Client: How does a small helical binder grip a surface where oily side chains lie among charges and exposed backbone? My target is Telomerase Cajal body protein 1.

Target sequence: MPEGDTIYDYCWYPPMSSLAPETCFLASSSRDNPIHIWDAFYGDLRATFRPYNHLDELTSAHSLCFTPDGTQLFCGFEKMVRVFETSRPGRDCEKRPTLAKKQGQTGIISCIAFSPEHDVYACASYSKTVGLYSRDKGTVLTILQGHQGGVTHVIFSPDGNLLYTGGRKDPEILCWDLRQPGKVLFSMLRSATTNQRMYFDLDV

Starting minibinder: SIEELLDLLERIYRRNGGDLAVLFRAMHFLFRWAKDQDFSHEEIKDLLIRFLERVADDELVERVFKVFLKIFDH

The predicted pose of the binder on its target:
């Protein structure tokens, strides 16, 4: 049975350079598997990160994101983000719950993005929310509500003042002014051109 | 349409001089888009292969292809 075929996410090491083969790798996560680090040049398995729950059972990350300097790997789970040190494979990680005292993000963390200008990151959730967190300790700064369904995409503007968010099967992409939390500036229909602006026009 | 999307991603890749990072971002975007459209595992694999075939003249693409197949076939 191909139950291990479901890939949840993968991400590339941001400092990657073809001139330095040791920097050419990517992380992947799939159903019933740990997080694997693959060599992009030779295709070999380099390392494994193994997240475990409180029952000592292997869990699978649904989203992956390296910090911009590549020193840490943030991984999204239901009600939690785990942070691994990239240089220290294995099971040791920092745990950052997204739900505390019945407040916060209850669902699976489906996408993680880092602000280019501020010490914050954003977590999209199937619970129809986007959370903004302090990078240092993972302290929740705000929870953005307004999506009609689960959120699966989050991207910061280059100056870090705007956040673009998109949901599954939702044609609208919302834009938030982070200087005025909880406000949606505008919406736009998701399209190939709109998506290109989200991913590639952000200072490439 | 899917063909329009693949055309756009190929043009972005070529416009940026075949940069490996741009290729990887395009592939990741296509993967997440396909998941959002409820594509099956095999449909996602086929879509990514179609994109890679459009850029197949590049040695970097061949290396990416090998790694990606290992991920999908694991």
């Amino acid at each position: 049975m191909p139950e291990g075929d479901t890939i949840y996410d993968y991400c590339w090491y941001p400092p990657m350079s073809s001139l330095a083969p040791e920097t050419c790798f990517l992380a992947s996560s799939s159903r019933d598997n740990p997080i694997h680090i693959w060599d992009a040049f030779y295709g070999d398995l380099r390392a494994t990160f193994r997240p475990y729950n409180h029952l000592d059972e292997l869990t699978s990350a649904h989203s992956l994101c390296f910090t911009p300097d590549g020193t840490q790997l943030f991984c999204g789970f239901e009600k939690m983000v785990r942070v691994f040190e990239t240089s220290r494979p294995g099971r040791d990680c920092e745990k950052r719950p997204t739900l505390a005292k019945k407040q916060g993000q209850t669902g699976i963390i489906s996408c993680i993005a880092f602000s280019p200008e501020h010490d914050v990151y954003a977590c999209a959730s199937y619970s129809k929310t986007v959370g903004l967190y302090s990078r240092d300790k993972g302290t929740v700064l705000t929870i953005l509500q307004g999506h009609q369904g689960g959120v699966t995409h989050v991207i910061f503007s280059p100056d870090g003042n705007l956040l673009y968010t998109g949901g599954r099967k939702d044609p609208e992409i919302l834009c938030w002014d982070l200087r005025q939390p909880g406000k949606v500036l505008f919406s736009m229909l998701r399209s190939a051109t709109t998506n290109q602006r989200m991913y590639f026009d952000l200072d490439v | 349409s899917i063909e329009e999307l693949l055309d756009l991603l190929e043009r972005i890749y070529r416009r940026n001089g075949g940069d490996l990072a741009v290729l990887f971002r395009a592939m990741h975007f296509l993967f997440r888009w396909a998941k959002d459209q409820d594509f099956s595992h095999e449909e996602i694999k086929d879509l990514l292969i179609r994109f890679l075939e459009r850029v197949a003249d590049d040695e970097l693409v061949e290396r990416v292809f090998k790694v990606f197949l290992k991920i999908f076939d694991h």

Consultant: It has to cover the nonpolar patches without leaving buried polar groups unpaired. All the structures and binding effects here are computed predictions, not experimental findings.

Client: The first round puts L5F and I12L into the binder's first helix. What happens?

Consultant: Computed binding holds about level, so the starting design stays. Binder Leu5 touches target Ala192, whereas phenylalanine finds no steady partner. Leucine at 12 keeps isoleucine's contact with target Phe200 but loses Gln196.

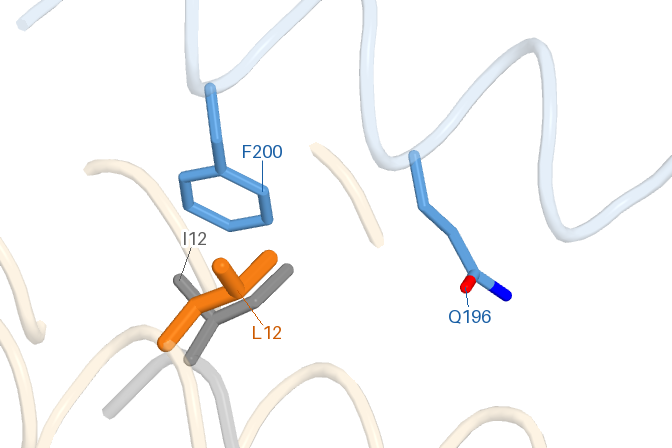
I12L beside target Gln196 and Phe200, with the old side chain gray, the new one orange and target residues blue. In every panel, a dashed line is a polar contact in that particular model; a bond that most other predictions lack is treated as absent in the text.

Client: What about I12T with L60F?

Consultant: The pair is expected to help and carries forward. In helix 4, Leu60 has no steady contact, but the larger phenylalanine reaches target Ser18, Cys24 and Phe41. Binder Thr12 still meets target Phe200. The ring plausibly supplies the gain, though neither substitution is isolated.

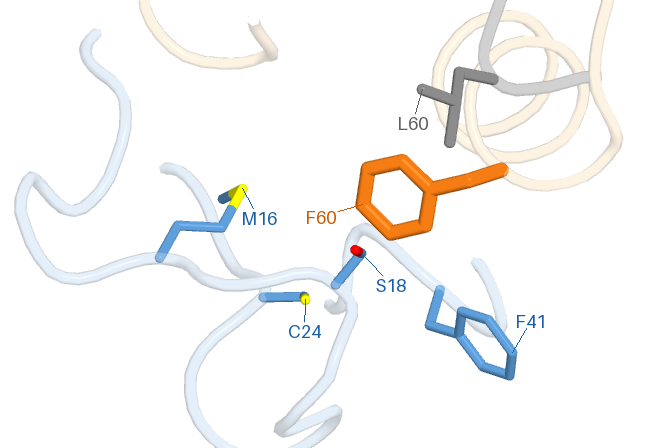
L60F with target Met16, Ser18, Cys24 and Phe41.

Client: And F24K, R32W and R63K?

Consultant: Predicted binding hardly moves, and none is kept. Tryptophan at 32 trades arginine's salt bridge to target Asp9 and backbone hydrogen bonds for contact with target Cys111 and Tyr199, perhaps an even exchange. Both lysines keep their predecessors' neighbours, although Lys63 loses a hydrogen bond to target Phe41.

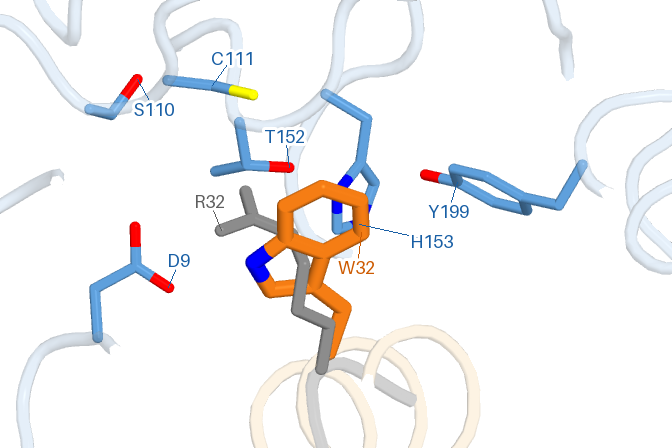
R32W among target Asp9, Cys111, His153 and Tyr199.

Client: How do E4V, F31Y and R32Y fare?

Consultant: Computed binding goes down sharply, so they are dropped. Beforehand, binder Glu4 grazes target Arg197, Phe31 in helix 2 lies along target Ile7 through Tyr10, and Arg32 pairs with target Asp9. The variant cannot be placed reliably, leaving no new contacts to interpret.

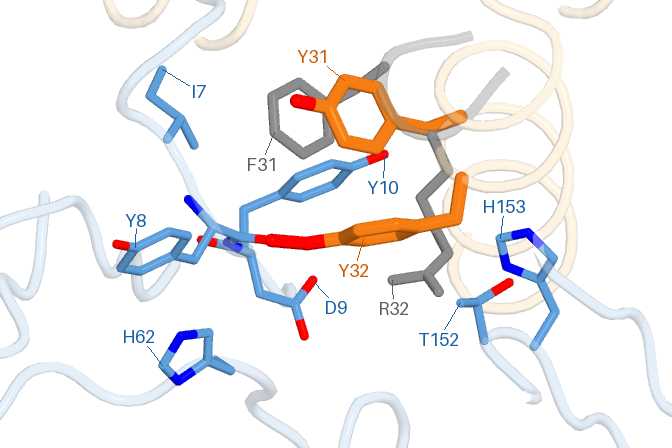
R32Y and F31Y near target Ile7 through Tyr10, Thr152 and His153.

Client: Suppose F31Y comes with F24N and V67A?

Consultant: That set is expected to hurt greatly and is discarded. Again the binding arrangement is uncertain. Binder Phe24 normally covers target Trp12 and Met16, and Val67 meets target Ala40 and Gly43, so smaller replacements may sacrifice nonpolar contact.

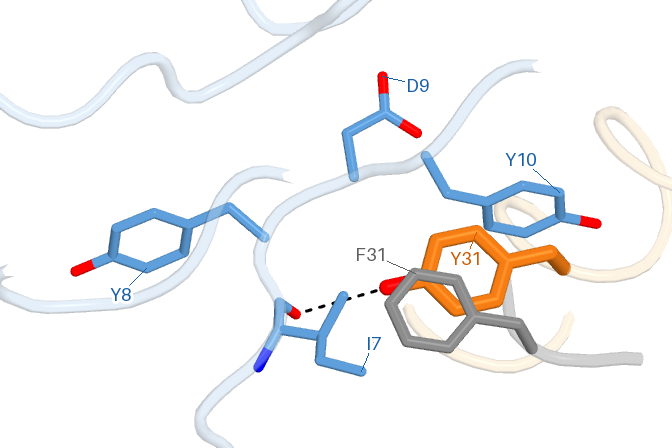
F31Y beside target Ile7, Tyr8, Asp9 and Tyr10.

Client: And F31Y with V67F?

Consultant: This is predicted to diminish binding severely, and neither stays. With no dependable structure, crowding by a ring at 67 is only a guess. The last three rounds share F31Y, which casts suspicion on its added hydroxyl.

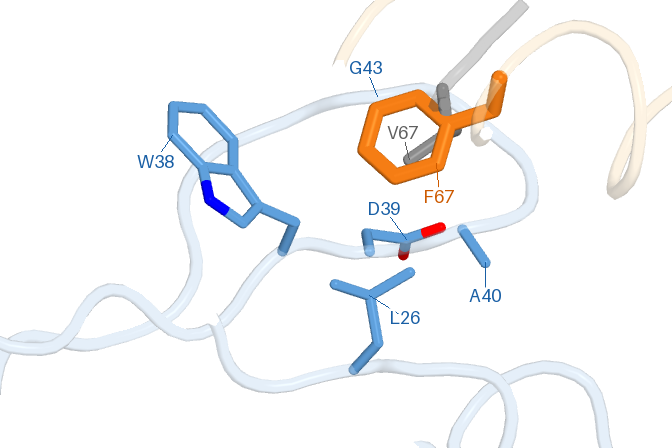
V67F near target Leu26, Trp38, Ala40 and Gly43.

Client: What does A21H do alone?

Consultant: Computed binding goes up, making this the best design so far. Alanine at this helix 2 position has no steady partner, while histidine hydrogen-bonds to the backbone of target Pro14 and Met16. A longer, polar side chain apparently reaches groups that a methyl cannot use.

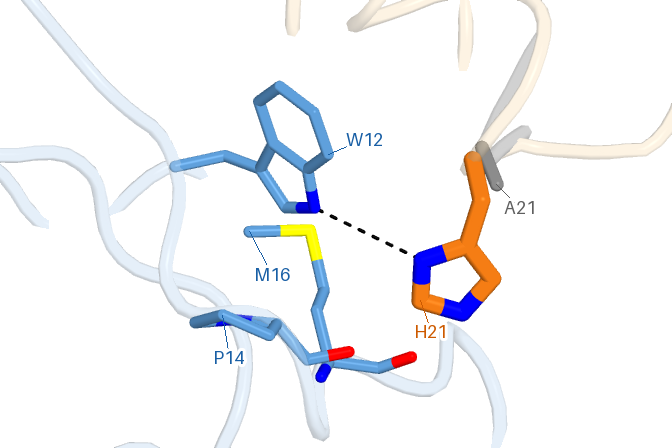
A21H with target Trp12, Pro14 and Met16.

Client: What follows from L8R, H28K and H41N?

Consultant: Together they are predicted to boost binding greatly, and all carry forward. Binder position 8 moves from target Arg197 to Asn195 and Met198. Lys28 replaces histidine's hydrogen bond to target Asp9 with a salt bridge, retaining the bonds to Tyr10. In helix 3, Asn41 hydrogen-bonds to the backbone of target Asp5 and Ile7, where histidine simply rests against Ile7. Better polar pairing is a likely explanation, but the credit cannot be divided.

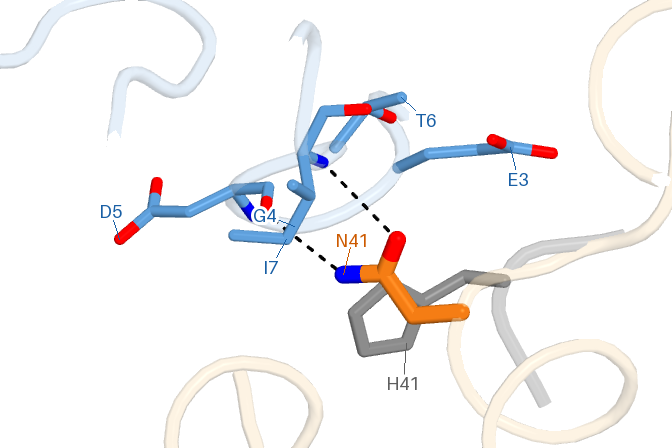
H41N alongside target Glu3 through Ile7.

Client: How about R8E, R32K and Q37N?

Consultant: They are expected to hurt and are left behind. Glutamate reverses the charge at binder position 8 and exchanges target Asn195 and Met198 for Gln196, which may be the cost. Lys32 keeps target His153 and gains a salt bridge to Asp9, evidently without rescuing the set. Neither residue at 37 makes steady contact.

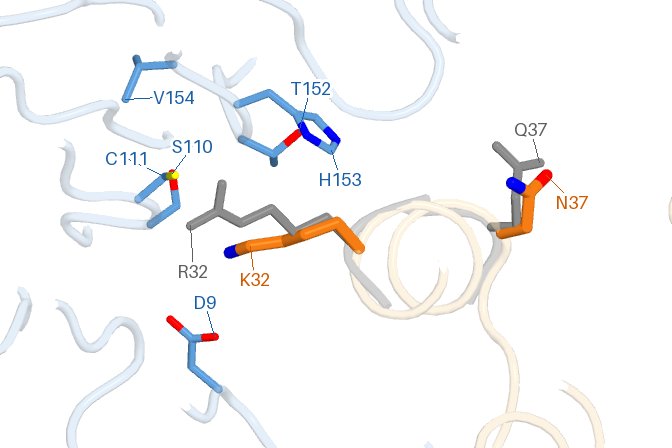
R32K and Q37N with target Asp9, Thr152 and His153.

Client: What is the result of K28S with K35R?

Consultant: Computed binding goes down steeply, so both lysines stay. Serine at 28 retains only its backbone hydrogen bond to target Tyr10 and loses the Asp9 salt bridge. Arginine at 35 bonds to the backbone of target Tyr8 instead of Ile7. Losing the reach and charge of Lys28 probably matters, though either substitution could contribute.

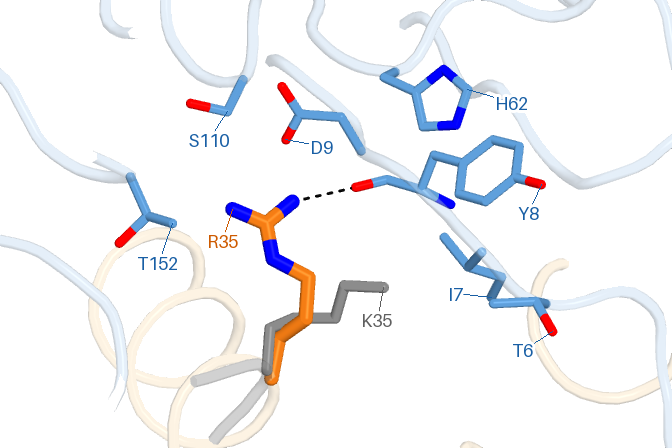
K35R near target Ile7, Tyr8 and Asp9.

Client: And L9A with H21P?

Consultant: Predicted binding is essentially unchanged, and neither is adopted. Binder Leu9 lies against target Met198 and Leu202, while alanine only brushes Met198. Pro21 has no steady contact, but His21 by now only skims target Pro14 and Met16, so there may be little to lose.

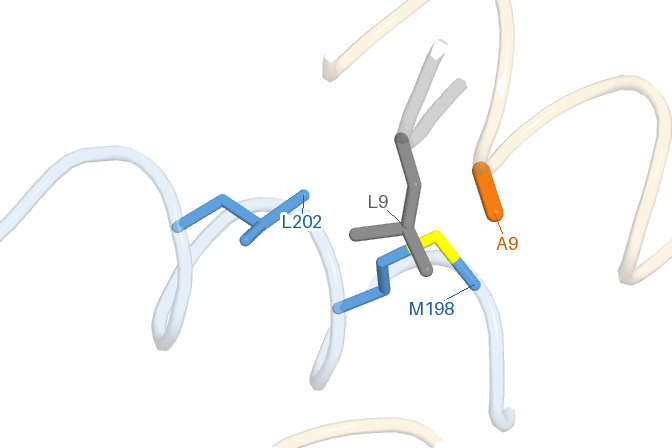
L9A beside target Met198 and Leu202.

Client: What about F31Y paired with D36H?

Consultant: The pair is predicted to diminish binding strongly and is rejected. Tyr31 hydrogen-bonds to the backbone of target Ile7 and Tyr8 but loses phenylalanine's packing against Tyr8 and Asp9. Binder Asn41 also loses its bond to target Ile7, and position 36 switches from target Arg168 to a hydrogen bond with Arg190. The hydroxyl may disturb an existing network, though His36 could share the blame.

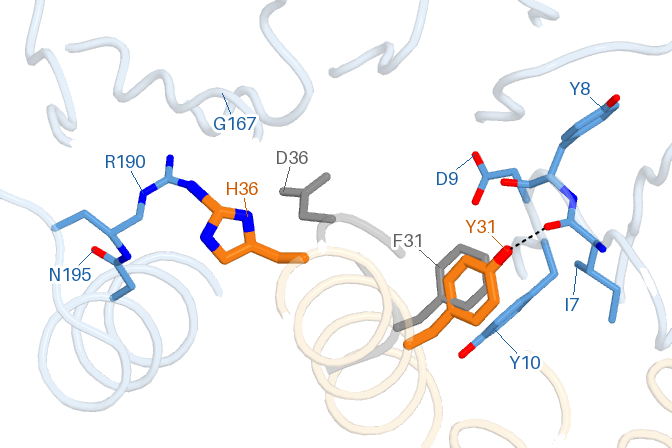
D36H and F31Y with target Ile7 through Tyr10 and Arg190.

Client: How does V64Q fare?

Consultant: It is expected to hurt badly, so valine stays. In helix 4, Val64 touches target Trp12 and Ala40, whereas glutamine keeps only Ala40. Binder Phe65 loses Trp12 as well. This lone substitution suggests that a longer, polar side chain suits the hydrophobic patch poorly.

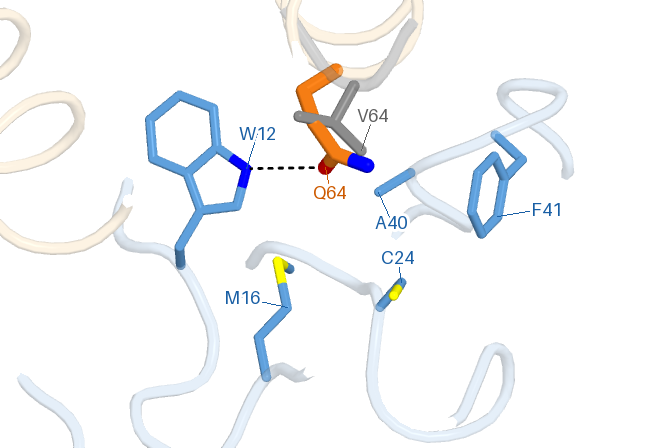
V64Q among target Trp12, Met16, Ala40 and Phe41.

Client: What do F29M and F72L do?

Consultant: Computed binding goes down a long way, and both are dropped. Methionine at 29 keeps target Met198 and Asp201 but trades Arg197 for Leu202. Leu72 touches target Ile7, as phenylalanine does. Some contacts elsewhere disappear, so the rings may help seat the binder, but the local changes hardly explain so large a loss.

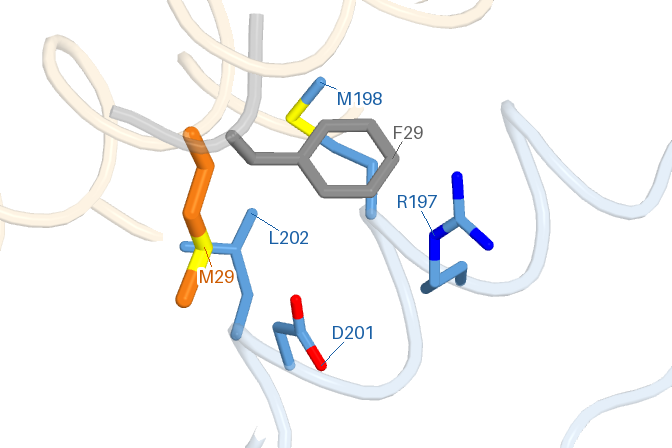
F29M with target Arg197, Met198, Asp201 and Leu202.

Client: And A26F with F60N?

Consultant: This round is predicted to diminish binding heavily and is not kept. Binder Phe60 spans target Met16, Ser18, Cys24 and Phe41, while asparagine retains only Phe41. Phe26 presses against target Leu202, which alanine scarcely reaches, and the binder shifts position. Lost aromatic coverage, added bulk or both could be responsible.

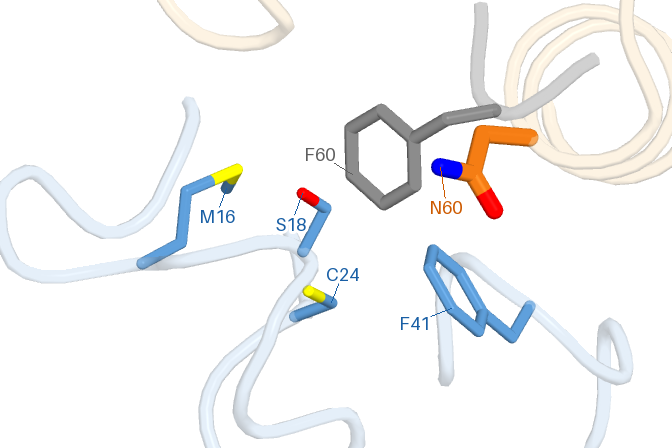
F60N beside target Met16, Ser18, Cys24 and Phe41.

Client: What happens with F68L?

Consultant: Computed binding stays about the same, so Phe68 remains. Leucine meets the same target residues, Tyr10, Trp12 and Leu26, suggesting that a nonpolar side chain suffices here without a ring.

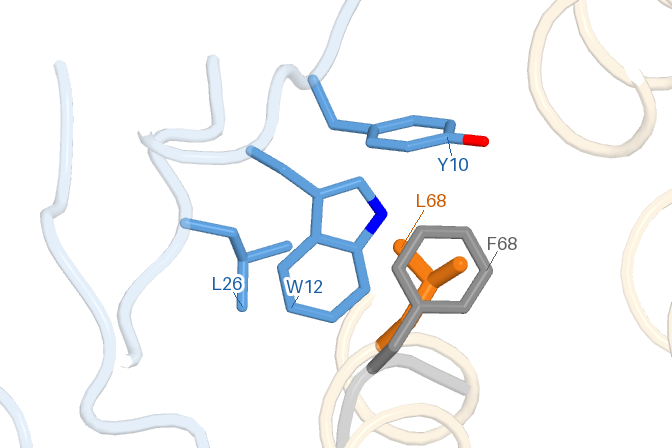
F68L against target Tyr10, Trp12 and Leu26.

Client: Which design comes out best overall?

Consultant: The one carrying L8R, I12T, A21H, H28K, H41N and L60F. Its predicted binding is far better than the start's, and its interface is modelled with confidence.

Final sequence: SIEELLDRLERTYRRNGGDLHVLFRAMKFLFRWAKDQDFSNEEIKDLLIRFLERVADDEFVERVFKVFLKIFDH

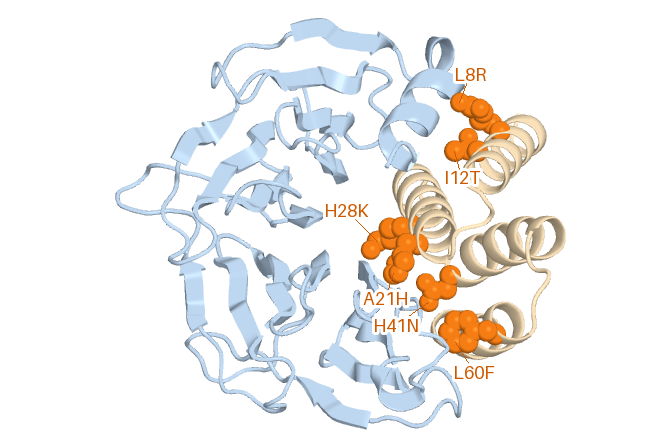
The final complex, with the target pale blue, the binder pale orange and side chains that differ from the start as orange spheres.

Client: So what does this target want from a binder?

Consultant: The predictions favor hydrophobic cover around target Trp12 and Phe41: phenylalanine at binder position 60, compact valine at 64, and phenylalanine or leucine at 68. Along target Asp5 through Tyr10, they favor binder Lys28 for the salt bridge, Lys35 and Asn41 for backbone hydrogen bonds, and Phe31 and Phe72 for packing. Near target Met198, they favor keeping binder Arg8 and Phe29. Histidine at 21 is expected to help when introduced but seems dispensable later, and positions 24 and 32 tolerate some change.

They argue against polar replacements at 60 and 64, a short side chain at 28, an acid at 8 and tyrosine at 31. Of those warnings, only the one at 64 rests on a substitution made alone.